Client: The target is an ANTAR domain-containing protein from Streptomyces, possibly just one domain of it. Its sequence is: MALSGLSGCPSLEPLSVTDLAQDVRRLCAENERLQRALTADAVRNQAVGVLAVLGRVTAEDACRVLREVAQRTGTGLDDLAAGVVRFAQGGDLPDEELGELRRVLDRFTGDARGQEQATTGT

My starting binder is a nanobody: QVQLVESGGGLVQAGGSLRLSCAASRSIPGIFSMGWYRQAPGKQRELVADITFNGSPKYADSVKGRFTIARDNAKNTAYLQMNSLKPEDTAVYYCNAQLSLSRSDELWGQGTQVTVSS

This is the structural model for those sequences.
């Protein structure tokens, strides 16, 4: 059976049906994995934006805050990010996570304030 | 220069009610939270109630069910309704505003005395 040439994830037969079928399954699984990763990245970026605004810090520092809080609380990064987005939208964020966000954020805000203070005439 | 202006304190009998108000002296965009802390003589200042920009309230266990916090974002004003007051609620009540998620970015009021007689 020659190649069917159909769209999507069809059965393909250039060398052997089994080899092509395995490749199609692997590529479809990889496509699904990549799509999930893109969605997770979008939620993380939304959370970074929320933290940058609420904490008056750069997006780079907000990203570091998010990652450090996830590590400290044992919360998955994607779960924490989704919680931050929901919090901005009127949802609840557990007191432990909110408290850690504020504590870690203060370390980055304190660094920025220290720089400003030194610049303006320590 | 922004100040928090408190009102509504005073003397009340046990079981009575008071309503505290706290307003920013001018409009401040994006206040993260507003709330009250209290300090009785010889004791540490403690959280009473806090409400975030998204309307989520938090209360100390000792006041749950008796106190209600509300916020009018348009007026930059917070209200604390205190019902079923007890002599243990006697303290100076301080308004607090968190201007951002950073804990150090905050304002305090001068405090208003609440006295509950038995």

What is the site like?

Consultant: It combines helical stretches, around target L54, F87 and R102 to R113, with loops carrying R56 and G90 to D92. Numbering is sequential along each chain, with no antibody scheme. Every structure and binding effect here is computed, so however plausible, none is a measurement.

Client: What do S100→D and R103→E, both in the nanobody's CDR3, do?

Consultant: They are predicted to impair binding severely, so the starting design remains the current lead. Binder S100 rests against target R56, and binder R103 forms a salt bridge with target D106. The variant has no reliable pose, but a glutamate facing D106 would plausibly turn attraction into repulsion.

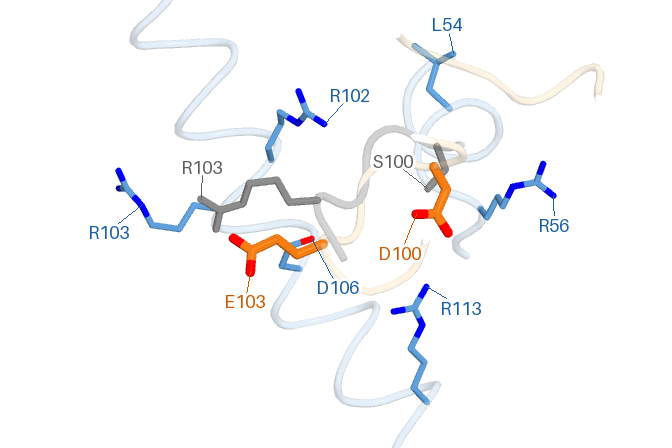
R103→E and S100→D laid onto the earlier pose near target R56 and D106, with old side chains gray, new ones orange and target residues blue. Each close-up shows one of several predicted models, with close polar atoms joined by dashes; some don't hold up in repeat predictions, and the text doesn't count them.

Client: How about L101→F with S104→R, also in CDR3?

Consultant: This pair is predicted to weaken binding and is dropped. Binder L101 nestles among target L54, R102 and L105, while its backbone hydrogen-bonds to L54 and R102. Binder S104 only grazes target D106 and R113. A rigid ring may fit poorly in the leucine's place, though the variant's placement is too uncertain to tell.

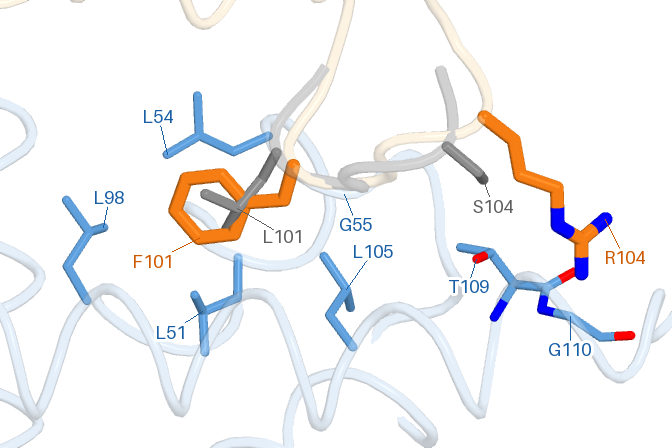
L101→F and S104→R with target L54, L105 and T109.

Client: And K58→R in CDR2 with Q98→I in CDR3?

Consultant: Predicted binding weakens, and the current lead stands. Binder K58 has no steady partner, but Q98 hydrogen-bonds to target R102, which an isoleucine side chain cannot do. That is a likely cost, although no dependable pose emerges to confirm it.

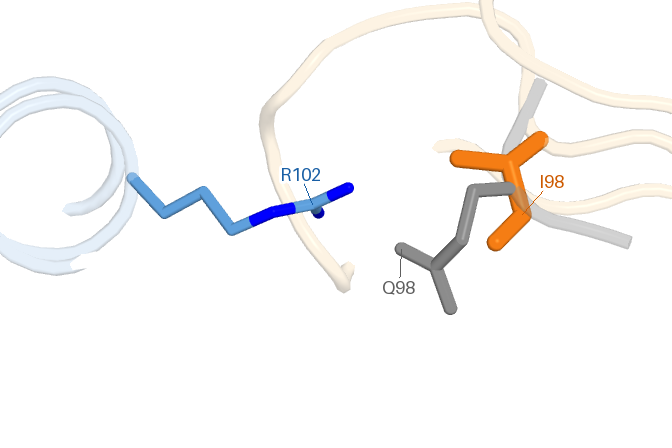
Q98→I beside target R102.

Client: What happens with L101→R and S102→D?

Consultant: They are predicted to weaken binding greatly, so neither stays. The first puts a charge where binder L101 meets target leucines. The second swaps binder S102, which hydrogen-bonds to target D106, for a carboxylate that could repel it. Both explanations are inferences, since the variant finds no convincing position.

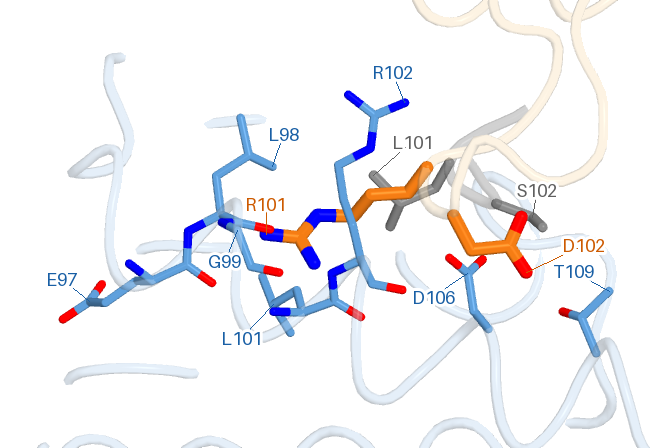
L101→R and S102→D laid onto the earlier pose, near target L98, R102 and D106.

Client: What about S56→N in CDR2 and S104→K in CDR3?

Consultant: Together they are predicted to improve binding, and this becomes the current lead. Both serines only brush the target. Now binder N56 hydrogen-bonds to target D92, while binder K104 lies against target D106 and hydrogen-bonds to its backbone. Longer polar side chains seem to bridge gaps that serine leaves, though either edit could supply the gain.

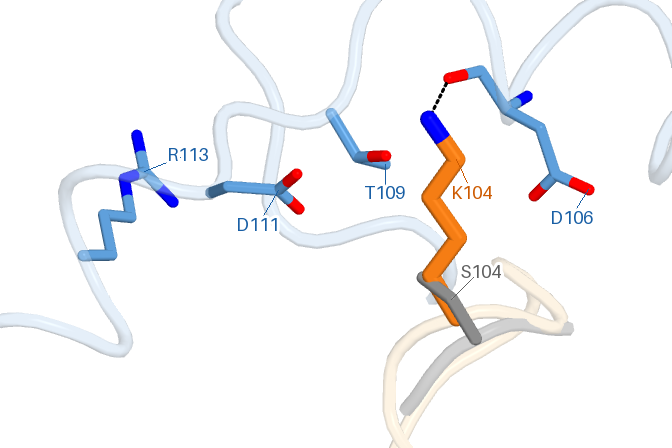
S104→K with target D106, T109 and R113.

Client: Suppose the next step is L99→F and D105→F in CDR3.

Consultant: That is predicted to impair binding and is set aside. Binder position 99 keeps its backbone hydrogen bond to target R56, and binder F105 leans on that arginine, which the aspartate hardly reaches. However, binder K104 loses its bond to the backbone of target D106. The rings may disturb the loop more than their packing repays.

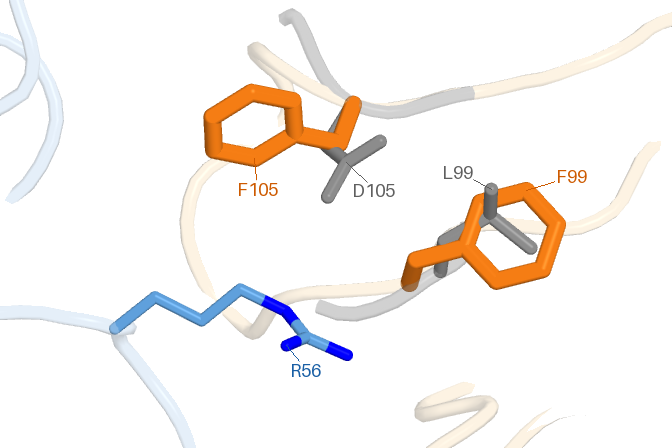
L99→F and D105→F near target R56, with the old binder laid onto the new pose.

Client: And L99→I with L101→I?

Consultant: Binding is predicted to weaken, leaving the current lead in place. The backbone hydrogen bonds survive at both positions, and binder I99 adds packing against target R56. Binder I101 still meets target L54 and L105 but trades packing on R102 for L98. Branching next to the backbone may suit this loop less well, though the contacts show no clear cause.

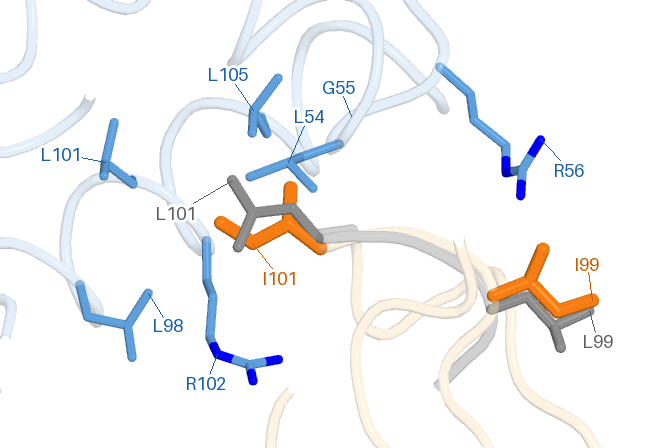
L101→I and L99→I with target L54, R56, L98 and L105.

Client: What comes of F32→E in CDR1 with L99→D?

Consultant: The pair is predicted to impair binding heavily and is discarded. Binder F32 sits against target F87 and R102, and binder L99 bonds to target R56 through its backbone. Nearby arginines might seem to invite acids, but glutamate cannot replace a ring's broad nonpolar surface. The variant cannot be placed with confidence, so that remains an inference.

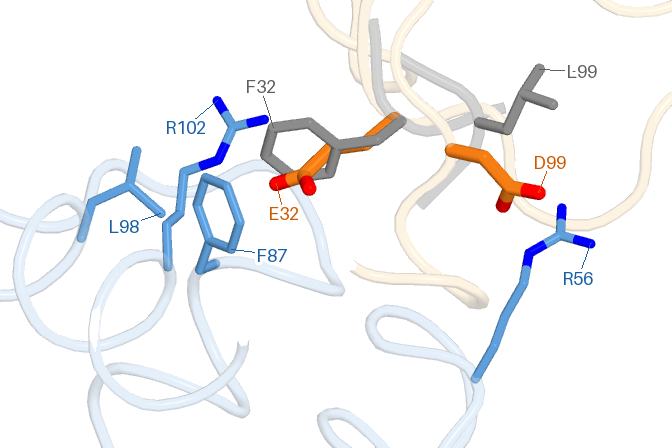
F32→E and L99→D laid onto the earlier pose, near target R56, F87 and R102.

Client: How does L101→I fare alongside K104→S?

Consultant: This step is predicted to weaken binding, so the current lead keeps L101 and K104. The isoleucine retains the leucine's partners here, but binder S104 gives up the hold on target D106 and merely skims T109. Binder F32 also slips off target R102, and binder S102 stops packing against target T109. That fits a useful role for the lysine without isolating it.

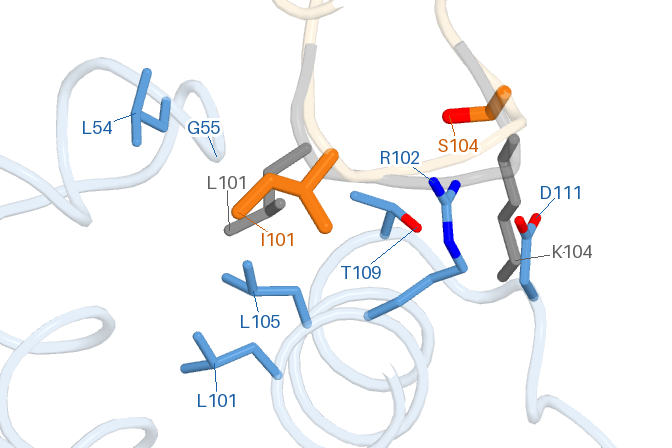
L101→I and K104→S with target L54, L105 and T109.

Client: What about T52→L in CDR2 and S100→T in CDR3?

Consultant: They are predicted to strengthen binding, and both enter the current lead. Binder T52 has no steady contact, whereas L52 reaches target F87, a natural partner for a nonpolar side chain. Binder T100 rests on target G55 and R56, as the serine does. Elsewhere, binder F32 gains target L54, binder N56 bonds to the backbone of target G90, and binder D105 forms a salt bridge with target R113, although binder L99 loses its bond to target R56. The interface appears to settle more snugly overall.

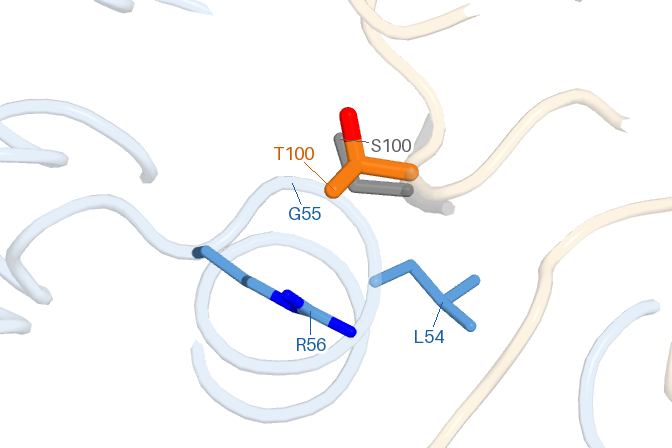
S100→T with target L54, G55 and R56.

Client: And L101→F combined with D105→T?

Consultant: Predicted binding weakens sharply, and both edits are left behind. Binder F101 keeps the old contacts and adds target L98 and L101, but binder T105 forfeits the salt bridge to target R113. Binder P29, F32 and N56 lose contacts with target R56, L54 and G90, respectively. The ring may shift the nanobody, the missing charge may matter, or both.

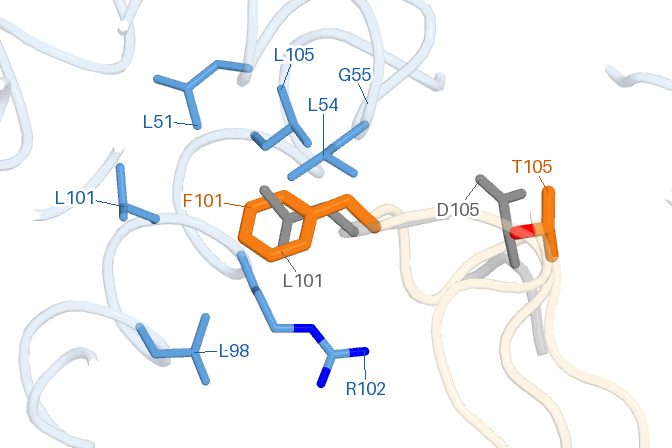
L101→F and D105→T with target L54, L98, L101 and L105.

Client: What do N56→P and L99→R do?

Consultant: They are predicted to impair binding substantially, so the current lead is unchanged. Binder N56 hydrogen-bonds to target D92 and the backbone of G90 and G91. Proline has no donor to offer and restricts the loop. Binder R99 could also bring like charge near target R56, which the leucine just brushes. No trustworthy pose is available to test either idea.

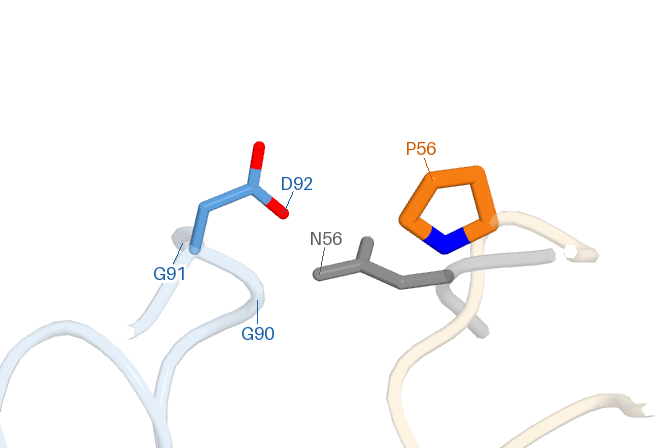
N56→P beside target G90, G91 and D92.

Client: How about I28→F in CDR1 with L101→W?

Consultant: These are predicted to weaken binding by a wide margin and are not kept. Binder F28 packs against target R56, which the isoleucine scarcely meets, and binder W101 extends to target L51, F87, L98 and L101. Yet binder F32 loses target L54, and binder T100 loses target G55. Tryptophan may wedge its neighbours away, so touching more residues need not mean fitting better.

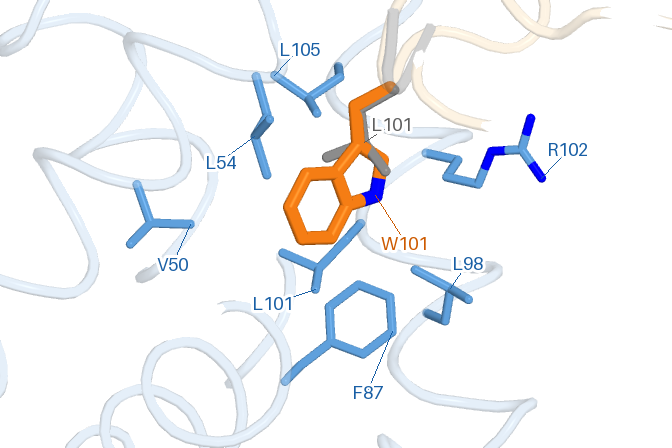
L101→W with target L54, F87, L98 and L105.

Client: And F53→L in CDR2 with D105→G?

Consultant: The step is predicted to impair binding greatly and is rejected. Binder F53 covers target L54, F87 and A88, while the smaller leucine only grazes L54. Glycine removes the salt bridge to target R113. Binder F32 also loses target L54, and binder N56 its bonds to target G90 and G91. Both ends of the interface seem to loosen.

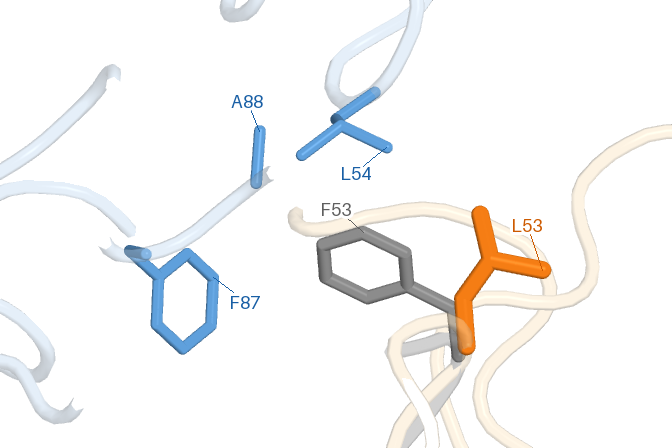
F53→L with target L54, F87 and A88.

Client: What happens with P29→S in CDR1 and S102→T?

Consultant: Binding is predicted to weaken markedly, so the current lead holds. Binder position 29 loses its backbone bond to target R56, though binder G30 and L99 gain such bonds. Binder T102 still bonds to target D106 but exchanges its contacts with T109 for packing on L105. These trades don't explain so large a drop, although losing proline's rigidity may contribute.

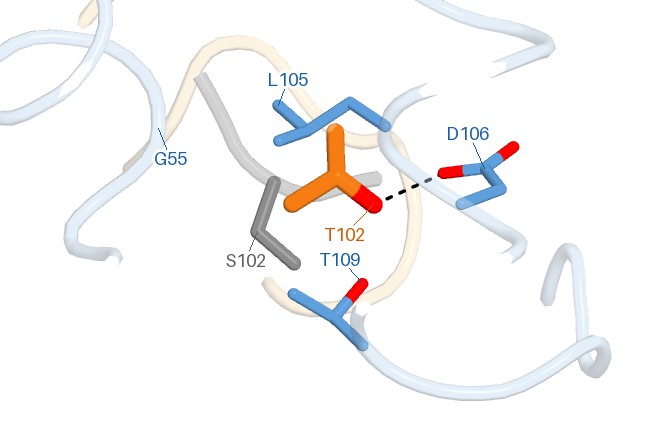
S102→T near target L105, D106 and T109, with the old binder laid onto the new pose.

Client: What about K58→R with S102→E?

Consultant: This combination is predicted to impair binding severely and goes no further. In the current lead, binder K58 forms a salt bridge with target D95, and binder S102 hydrogen-bonds to target D106 and T109. The variant's pose is unresolved. Arginine preserves the charge, so I suspect the glutamate more: like the earlier aspartate, it would put an acid beside D106.

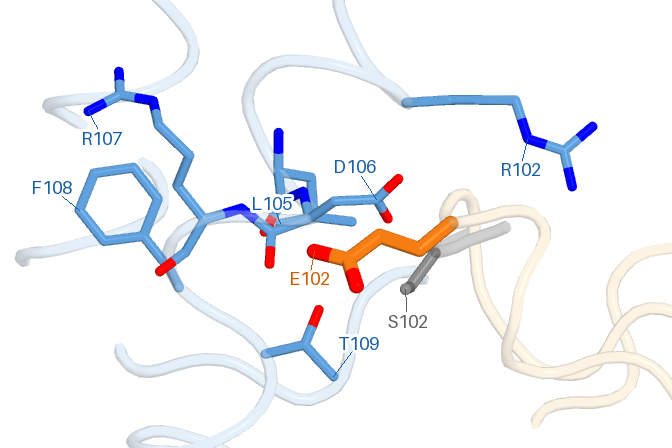
S102→E laid onto the earlier pose, near target D106 and T109.

Client: And F53→Y with L101→I?

Consultant: They are predicted to weaken binding considerably, and neither is carried forward. Binder Y53 gains a hydrogen bond to the backbone of target F87 but stops packing on L54 and A88. Binder I101 picks up target L98 while losing R102. Binder F32, N54 and N56 also lose contacts with target L54, F87 and G90, respectively. The hydroxyl may pull the ring from its nonpolar seat, though the isoleucine could share the blame.

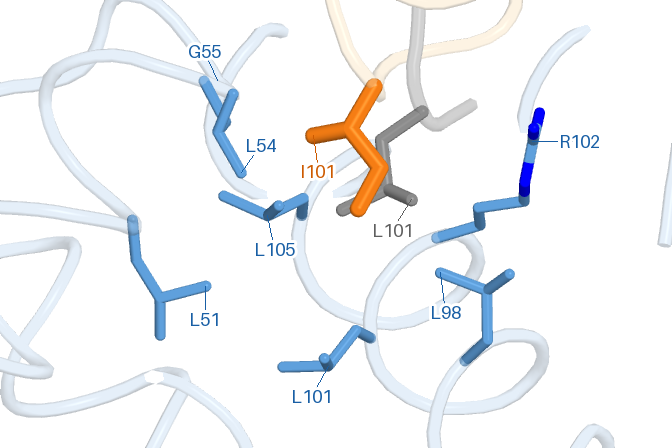
L101→I with target L54, L98, R102 and L105.

Client: What do P57→T in CDR2 and L101→M do?

Consultant: They are predicted to improve binding, giving a new current lead. Neither residue at binder position 57 touches the target steadily. Binder M101 keeps the leucine's contacts and also reaches target L51 and L101, although hydrogen bonds from binder N56 to target G90 and from binder S102 to target T109 disappear. Flexible, unbranched methionine plausibly fills the hollow without a ring's bulk, but an indirect effect of P57→T remains possible.

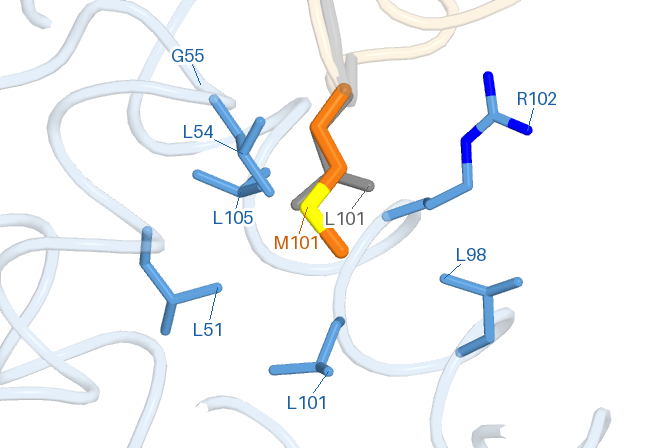
L101→M with target L51, L54, L101 and L105.

Client: Which design comes out best overall?

Consultant: That one, carrying T52→L, S56→N, P57→T, S100→T, L101→M and S104→K. It is predicted to bind far better than the start, with moderate confidence in the modelled interface. Its sequence is: QVQLVESGGGLVQAGGSLRLSCAASRSIPGIFSMGWYRQAPGKQRELVADILFNGNTKYADSVKGRFTIARDNAKNTAYLQMNSLKPEDTAVYYCNAQLTMSRKDELWGQGTQVTVSS

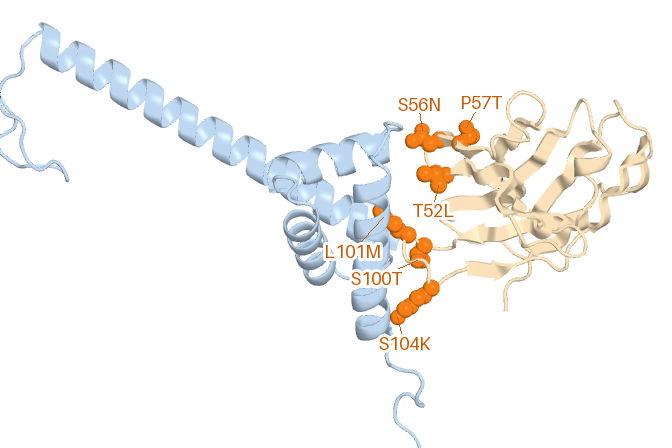
The whole final complex, target pale blue and binder pale orange, with side chains that differ from the start as orange spheres.

Client: So what does this target want from a binder?

Consultant: The predictions favor a nonpolar centre with polar contacts around it. Binder F32, L52 and F53 cover target F87, with both rings also reaching L54. At binder position 101, methionine suits the leucine-lined hollow, while the backbone bonds to target L54 and R102.

Around that centre, binder N54 and N56 bond to the target's G90 to D92 loop, binder Q98 to target R102, and binder P29's backbone to target R56, where binder T100 also rests. Target D106 is met by a small hydroxyl at binder 102 and basic residues at 103 and 104, while binder D105 pairs with target R113.

The predictions argue against acids at binder 102 or 103, rings, arginine or isoleucine at 101, replacing F32 or F53, and removing the polar groups at 56, 98 or 105. Because every step pairs edits, each of these single-position preferences remains an inference.